# Editing a minibinder against a Salmonella membrane protein

The target is a putative inner membrane protein from Salmonella enterica.

Target sequence: MLSLTPDALNLSGNDFFKFWVSGNQRDKLRAGVYLLGVEDATENKLWCGYALFKTLTLNELVYVSLKNKTNEELSSRAAELIINKLIEYPCNI

Starting binder: DEESFSRRLRRALRRLLRLALEILDSEDSDSDDEDNVRDVIRSYLSGFLAANAESGSSSGSALYRAMRSLVAMFDNVDDPSSILEALERLLRD

The two are predicted to dock like this:
């Protein structure tokens, strides 16, 4: 279940968001730390939001971005959707 | 380039250690602590690796390979103390 597999790398936005808003605390924790992994892998390379936002504020901005998407838009990979929001905060602000 | 790799790896390891310690230090932690620590590590690394795949770069980068090695290492660890010791050892390197 928790092994790193091709399916884990292809986690859809629908599944990610479902876990993130779940009433199950374990699923919410998994989604939250997945998001943190995406942020850490790309920060200071694709985007530079940590200097402008606390982590909680950044995560809320990503949440609002995904909440406003249709099911069709959420069918893309979760990491892609997250990165597309993060790059709105470029490094030379 | 080696400095960028070392910095990103060290940041990832520090993040994982902090997340693991927060789980173990929580007042609401219980008999599932080792499963929760393992879940956090896998979820974080899944997001990290998915973000690298989204960049369109080859999966052969040294950072990507180091992170895959960490996933494999933590899949074989059964005990939260062993996970923390492994993370601390890697950070000293």
């Amino acid at each position: 279940m928790l092994s790193l597999t091709p399916d884990a790398l292809n986690l859809s936005g629908n599944d990610f968001f479902k876990f993130w808003v779940s009433g199950n605390q374990r699923d919410k924790l998994r989604a939250g730390v997945y998001l943190l992994g995406v942020e850490d892998a790309t920060e200071n390379k694709l985007w530079c939001g940590y200097a402008l936002f606390k982590t909680l504020t950044l995560n809320e901005l990503v949440y609002v971005s995904l909440k406003n998407k249709t099911n069709e838009e959420l069918s893309s990979r979760a990491a892609e959707l997250i990165i597309n929001k993060l790059i709105e905060y470029p490094c030379n602000i | 380039d080696e400095e960028s790799f070392s910095r990103r790896l060290r940041r990832a390891l520090r993040r994982l250690l902090r997340l693991a310690l927060e789980i173990l230090d929580s007042e609401d932690s219980d008999s599932d602590d080792e499963d929760n620590v393992r879940d956090v590590i896998r979820s974080y690394l899944s997001g990290f690796l998915a973000a690298n795949a989204e960049s369109g770069s080859s999966s052969g980068s040294a950072l990507y390979r180091a992170m895959r090695s960490l996933v494999a290492m933590f899949d074989n660890v059964d005990d939260p103390s062993s996970i923390l010791e492994a993370l601390e050892r890697l950070l000293r390197d």

All structures and binding changes here are computed predictions, not measurements.

## Threonine in place of Ser43, glycine in place of Ala51

On the binder's second helix, Ser43 rests against target Arg30, and Ala51 against target Val38. Would these edits improve the starting binder?

Probably, yes, and this candidate becomes the parent sequence for further edits. Thr43 reaches target Val33 and Tyr34 as well as Arg30. Gly51 only grazes the target, but binder Gly47 gains a backbone hydrogen bond with target Val38. Threonine's extra methyl may improve packing, while glycine may let the helices approach more closely.

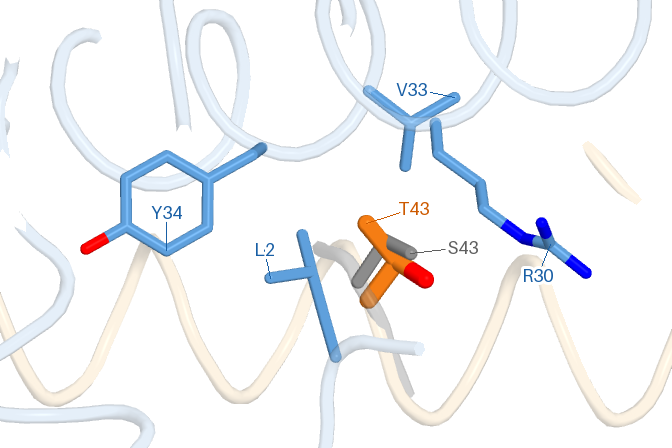
Threonine (orange) in place of Ser43 (gray), near target Arg30, Val33 and Tyr34 (blue). Only one of the repeated predictions is pictured each time, with dashes for its possible hydrogen bonds; some don't hold up in repeat predictions, and the text doesn't count them.

## Arginine in place of Leu19 and Ser46, asparagine in place of Asp39

Binder Leu19 touches target Leu36, Ser46 touches target Tyr34, and Asp39 forms a salt bridge with target Arg30. Does this candidate gain or lose affinity?

It loses predicted affinity. Arg46 adds contact with target Ala8, but Arg19 and Asn39 have no steady partners, so the lost packing and salt bridge probably outweigh it.

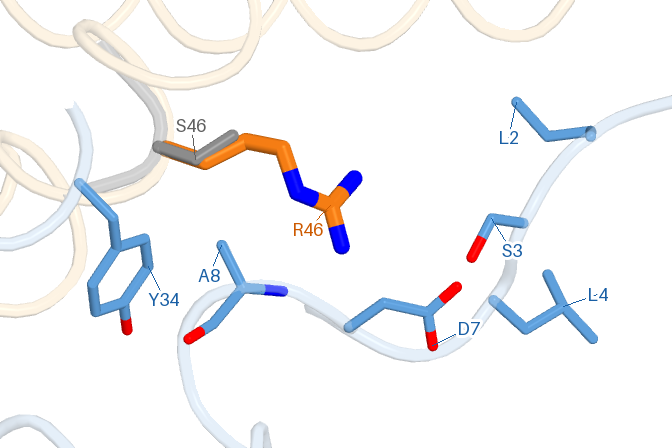
Arginine in place of Ser46, near target Ala8 and Tyr34.

## Alanine in place of Arg11, glutamate in place of Asp32 and Ser46

On the binder's first helix, Arg11 hydrogen-bonds to the target backbone and pairs with target Glu43. Loop residue Asp32 has no steady partner, and Ser46 meets target Tyr34. Would this candidate outcompete the parent sequence?

No, it is predicted to lose. Ala11 gives up arginine's contacts, while Glu46 adds target Leu4 and Ala8. Lost polar bonds or a charge beside nonpolar groups could contribute, but neither is isolated.

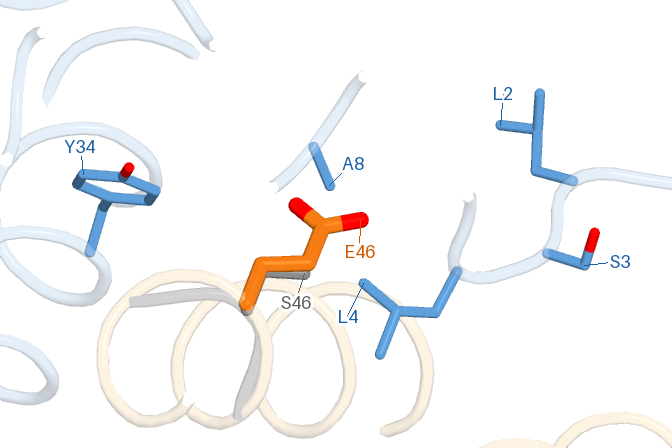
Glutamate in place of Ser46, near target Leu4, Ala8 and Tyr34.

## Proline in place of Arg42, histidine in place of Tyr44, phenylalanine in place of Leu45

Binder Tyr44 lies across target Leu36, Gly37 and Asp40, hydrogen-bonding to the last. Binder Arg42 and Leu45 sit by target Leu4. Should we expect binding to stay intact?

No, expect a large change for the worse. The model cannot place this binder reliably, so its contacts are unknown. Proline may disrupt the main binding helix.

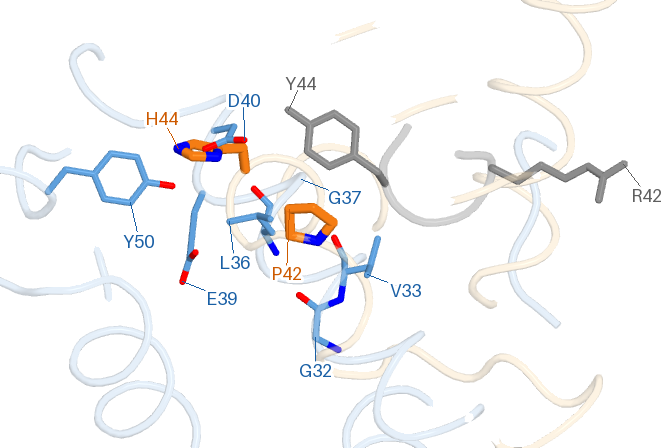
Histidine in place of Tyr44 and proline in place of Arg42, overlaid on the parent's pose near target Leu36, Gly37 and Asp40.

## Asparagine in place of Tyr44, tryptophan in place of Phe48, arginine in place of Glu54

Binder Tyr44 and Phe48 cover target Gly37 and Asp40, while Glu54 pairs with target Arg77. Is binding lower or higher after these edits?

Much lower, the model predicts. Trp48 keeps phenylalanine's contacts and Arg54 pairs with target Glu80 instead, but Asn44 offers only a hydrogen bond to the backbone of target Val33. Losing tyrosine's broad packing is a likely cause.

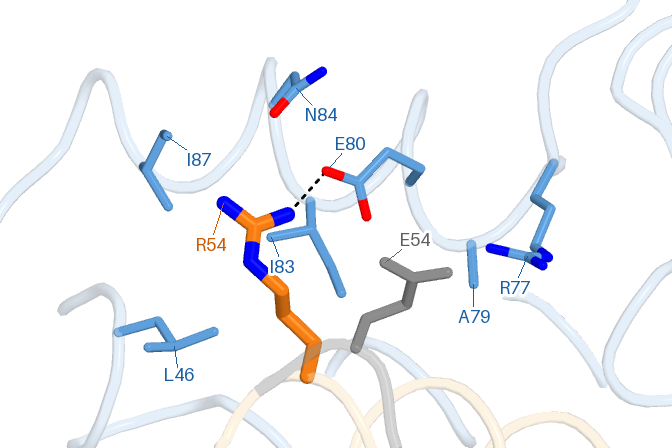
Arginine in place of Glu54, near target Arg77 and Glu80.

## Isoleucine in place of Arg15, methionine in place of Leu45, arginine in place of Phe48

Binder Arg15 forms a salt bridge with target Asp40, Leu45 touches target Leu4, and Phe48 covers target Gly37, Asp40 and Ala41. Would these edits make the binder better?

Probably not; it looks far worse. That salt bridge and the Leu45 contact disappear. Arg48 touches the same residues as phenylalanine, but its flexible, charged chain may suit that shallow patch poorly.

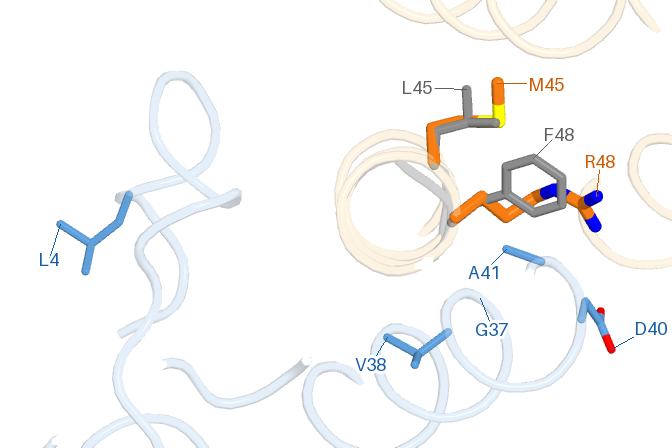
Arginine in place of Phe48 and methionine in place of Leu45, near target Leu4, Gly37 and Ala41.

## Glutamate in place of Arg8 and Asp39, glutamine in place of Arg11

Binder Arg8 sits near the like-charged target Lys45, while Arg11 and Asp39 pair with target Glu43 and Arg30. Is affinity gained or lost?

Neither; predicted affinity is about the same. Glu8 pairs with target Lys45 and Glu39 preserves its salt bridge. The new attraction may offset the contacts lost at position 11.

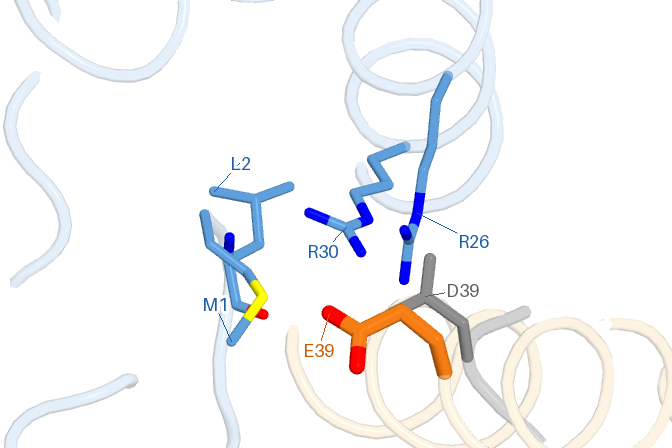
Glutamate in place of Asp39, near target Arg26 and Arg30.

## Glycine in place of Arg11, phenylalanine in place of Tyr44 and Leu45

Binder Arg11 and Tyr44 both hydrogen-bond to target Asp40, and Leu45 meets target Leu4. Would this candidate outcompete the parent sequence?

No, it is expected to lose. Phe44 keeps the ring's packing without the hydrogen bond, Gly11 loses contact, and Phe45 only brushes target Leu4. The missing hydroxyl may matter, and glycine may loosen the first helix.

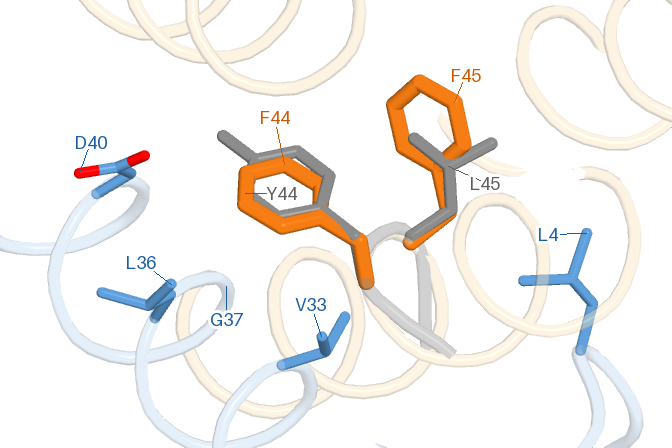
Phenylalanine in place of Tyr44 and Leu45, near target Leu4 and Asp40.

## Glutamate in place of Asn36, alanine in place of Arg42, tyrosine in place of Met67

Binder Asn36 hydrogen-bonds to target Arg26, while Arg42 and Met67 skim target Leu4. Should we expect binding to hold or change?

Expect a change for the worse, although Glu36 pairs with target Arg26 and Ala42 settles against target Leu4. Binder Arg11 loses some contacts, but the interface offers no clear explanation.

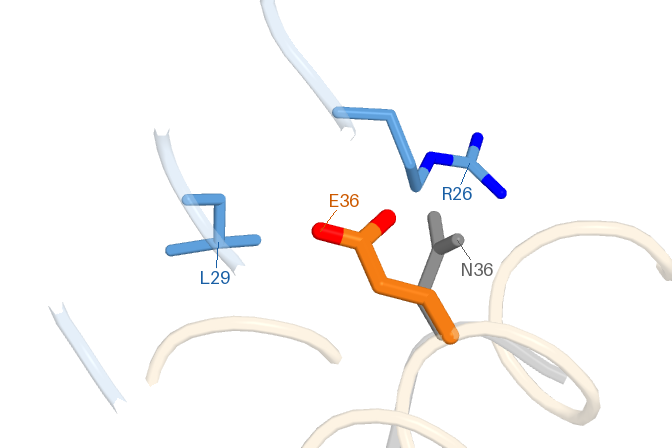
Glutamate in place of Asn36, near target Arg26 and Leu29.

## Methionine in place of Arg15, lysine in place of Phe48, arginine in place of Val71

Binder Arg15 and Phe48 both engage target Asp40, and Val71, on the third helix, touches target Leu4. Is binding lower or higher afterward?

Predicted binding is far lower. Met15 cannot form the salt bridge, Lys48 keeps only target Gly37 and Ala41, and Arg71 leaves target Leu4. Removing both the charge pair and the ring again appears costly.

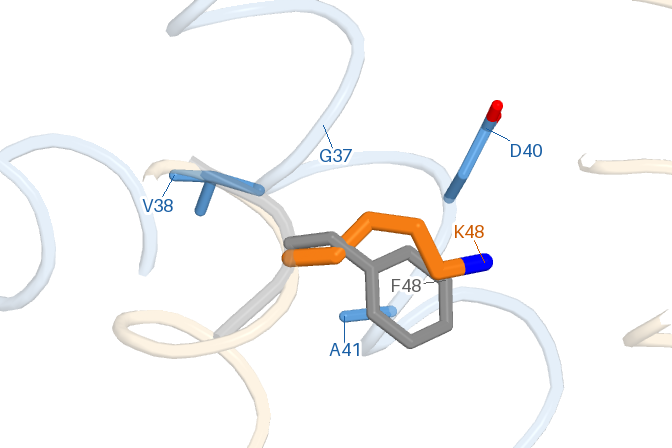
Lysine in place of Phe48, near target Gly37, Asp40 and Ala41.

## Alanine in place of Arg11 and Asp75, tyrosine in place of Phe48

Binder Arg11 bonds to target Asp40 and Glu43, Phe48 covers the patch around target Gly37, and loop residue Asp75 has no steady partner. Would these edits make the binder better?

Probably, yes; this becomes the parent sequence. Tyr48 keeps the ring's contacts, and neither alanine engages the target. Binder Arg8 now hydrogen-bonds to the backbone of target Asp40 and Glu43, perhaps taking over from Arg11. No single edit can claim the gain.

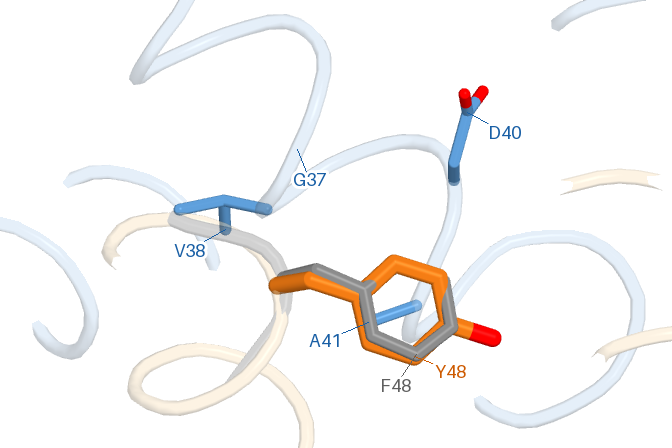
Tyrosine in place of Phe48, near target Gly37, Asp40 and Ala41.

## Leucine in place of Asn36, alanine in place of Arg68, histidine in place of Val71

Binder Asn36 hydrogen-bonds to target Arg26, while binder Arg68 and Val71 currently lack steady contacts. Does this candidate gain or lose affinity?

It gains predicted affinity and becomes the parent sequence. Binder Leu36 nestles against target Arg26 and Leu29, Ala68 stays free, and His71 grazes target Leu4. Added nonpolar packing is a plausible reason, though the edits come together.

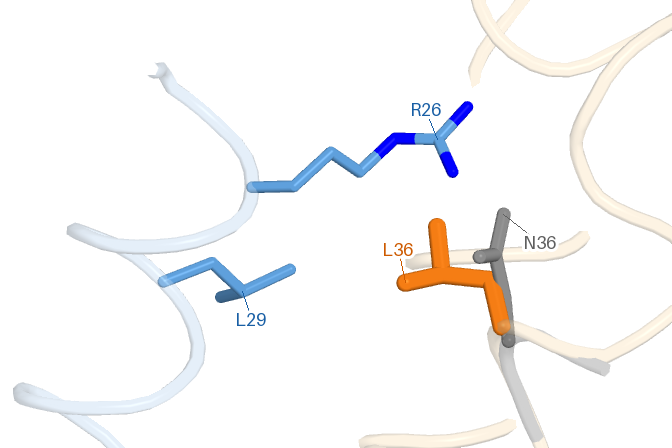
Leucine in place of Asn36, near target Arg26 and Leu29.

## Threonine in place of Val40, glutamate in place of Ser46

Binder Val40 touches target Leu29 and Val33, and Ser46 meets target Tyr34. Would this candidate outcompete the parent sequence?

Plausibly not; the model finds them evenly matched. Thr40 keeps only target Val33, Glu46 adds target Ala8, and binder Asp39 loses its salt bridge. These changes may be minor or may cancel, and the parent sequence stays.

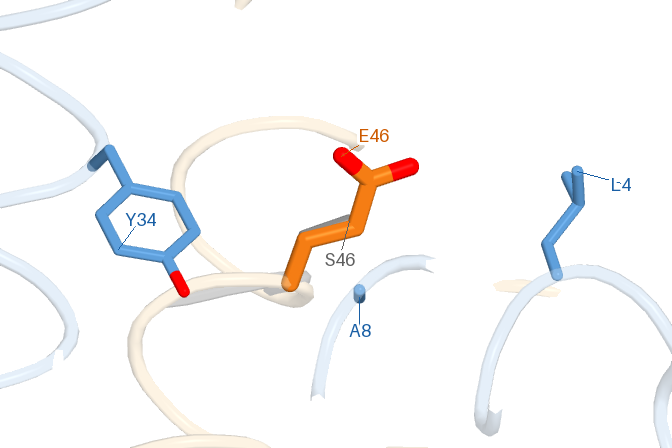
Glutamate in place of Ser46, near target Ala8 and Tyr34.

## Threonine in place of Asp33 and Val40

Binder Asp33, in a loop, pairs with target Arg26, and Val40 touches target Leu29 and Val33. Should we expect binding to stay intact?

Yes, expect it to stay about the same. The salt bridge and position 40's contact with target Leu29 both vanish, suggesting neither is essential. The edits are not carried forward.

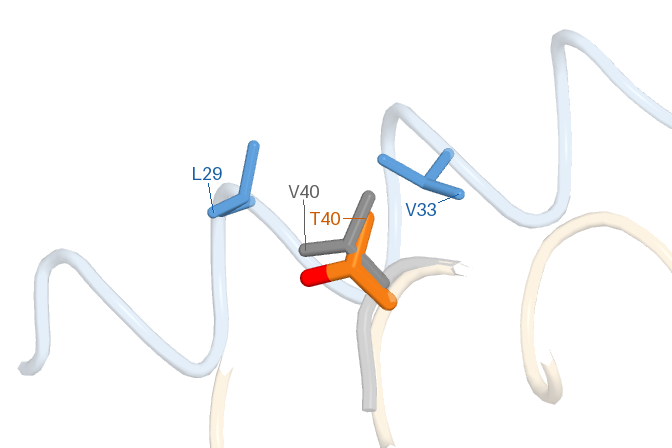
Threonine in place of Val40, near target Leu29 and Val33.

## Tyrosine in place of Arg42, valine in place of Tyr48

Binder Arg42 skims target Leu4, and Tyr48 spans target Gly37, Asp40 and Ala41. Is binding lower or higher afterward?

Much lower, by prediction. Tyr42 leans on target Leu4, but Val48 reaches only target Gly37. Valine is probably too short to replace the ring.

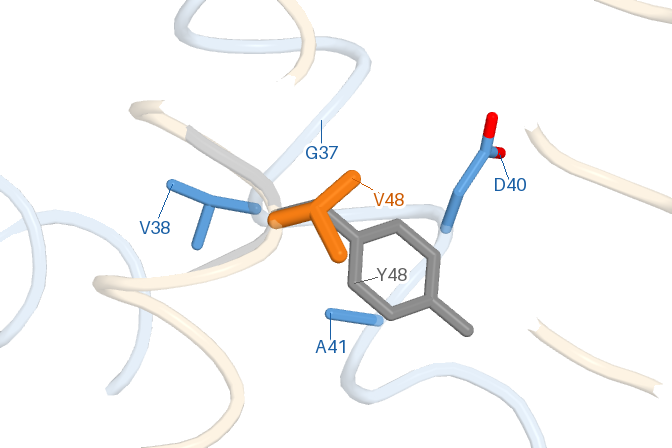
Valine in place of Tyr48, near target Gly37, Asp40 and Ala41.

## Lysine in place of Arg42, phenylalanine in place of Tyr48, arginine in place of Ala53

Binder Arg42 and Ala53 brush target Leu4 and Leu9, respectively, while Tyr48 covers the patch around target Gly37. Would these edits make the binder better?

Probably not; it looks worse. Phe48 keeps the ring's contacts and Lys42 has none that last. Arg53 hydrogen-bonds to target Leu9 and Asn10 but approaches target Arg77. Charge repulsion or the lost hydroxyl may be responsible.

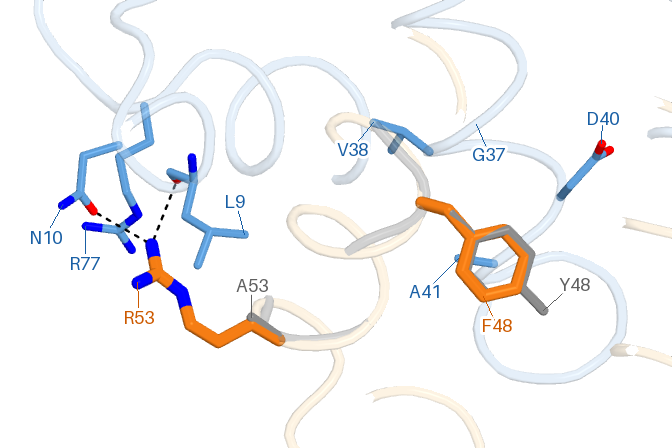
Phenylalanine in place of Tyr48 and arginine in place of Ala53, near target Leu9, Asp40 and Arg77.

## Leucine in place of Val40 and Tyr44, serine in place of Asn52

Binder Val40 meets target Leu29 and Val33, Tyr44 spans target Leu36, Gly37 and Asp40, and Asn52 grazes target Ala41 and Lys45. Is affinity gained or lost?

Much predicted affinity is lost. Leu40 adds target Arg30 and Ser52 remains marginal, but Leu44 misses target Gly37 and Asp40. Nonpolar bulk apparently cannot replace tyrosine's reach and hydrogen bond.

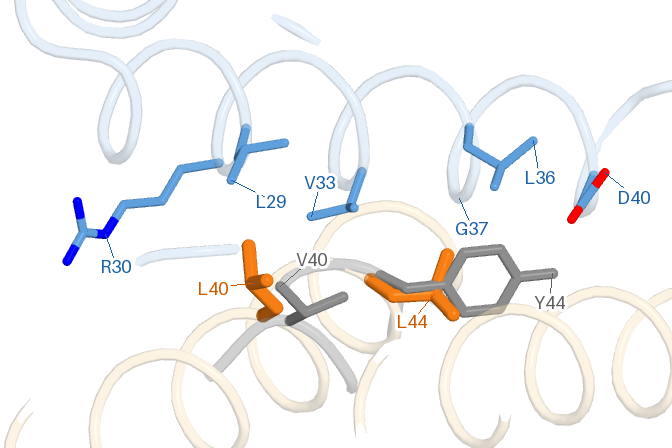
Leucine in place of Val40 and Tyr44, near target Val33, Leu36 and Asp40.

## Asparagine in place of Arg42, valine in place of Tyr44, aspartate in place of Glu54

Binder Arg42 skims target Leu4, Tyr44 bonds to target Asp40, and Glu54 pairs with target Arg77. Would this candidate outcompete the parent sequence?

No, it is predicted to lose heavily. Asp54 preserves the salt bridge, Asn42 disengages, and Val44 touches only target Val33. The missing tyrosine is again the likeliest cause.

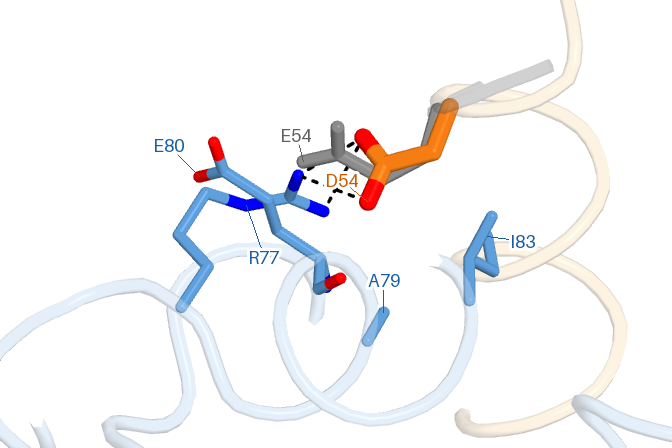
Aspartate in place of Glu54, near target Arg77, Glu80 and Ile83.

## The resulting design

The best design is the candidate that introduces Leu36, Ala68 and His71, inheriting Ala11, Thr43, Tyr48, Gly51 and Ala75. It is predicted to bind far better than the starting binder.

Final sequence: DEESFSRRLRAALRRLLRLALEILDSEDSDSDDEDLVRDVIRTYLSGYLAGNAESGSSSGSALYRAMASLHAMFANVDDPSSILEALERLLRD

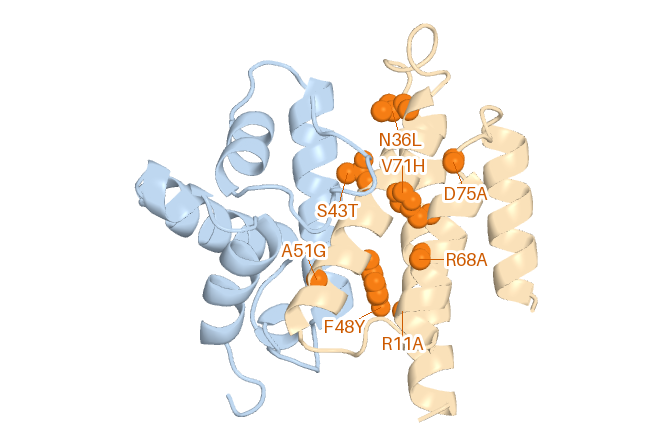
The final complex, with the target pale blue, the binder pale orange and the changed side chains as orange spheres.

The predictions favor a binder helix that lays two aromatic rings over target Gly37 and Asp40: tyrosine at 44, and tyrosine or, apparently less well, phenylalanine at 48. They also favor leucine at 36 and threonine at 43 for packing, with tiny glycine at 51, although none is tested alone. Binder Arg15, Asp39 and Glu54 supply complementary charges for target Asp40, Arg30 and Arg77, while Arg11 and Asp33 appear dispensable.

The predictions disfavor nonaromatic side chains at binder positions 44 and 48 and, less certainly, a nonpolar residue at 15, proline within the binding helix, and positive charge beside target Arg77.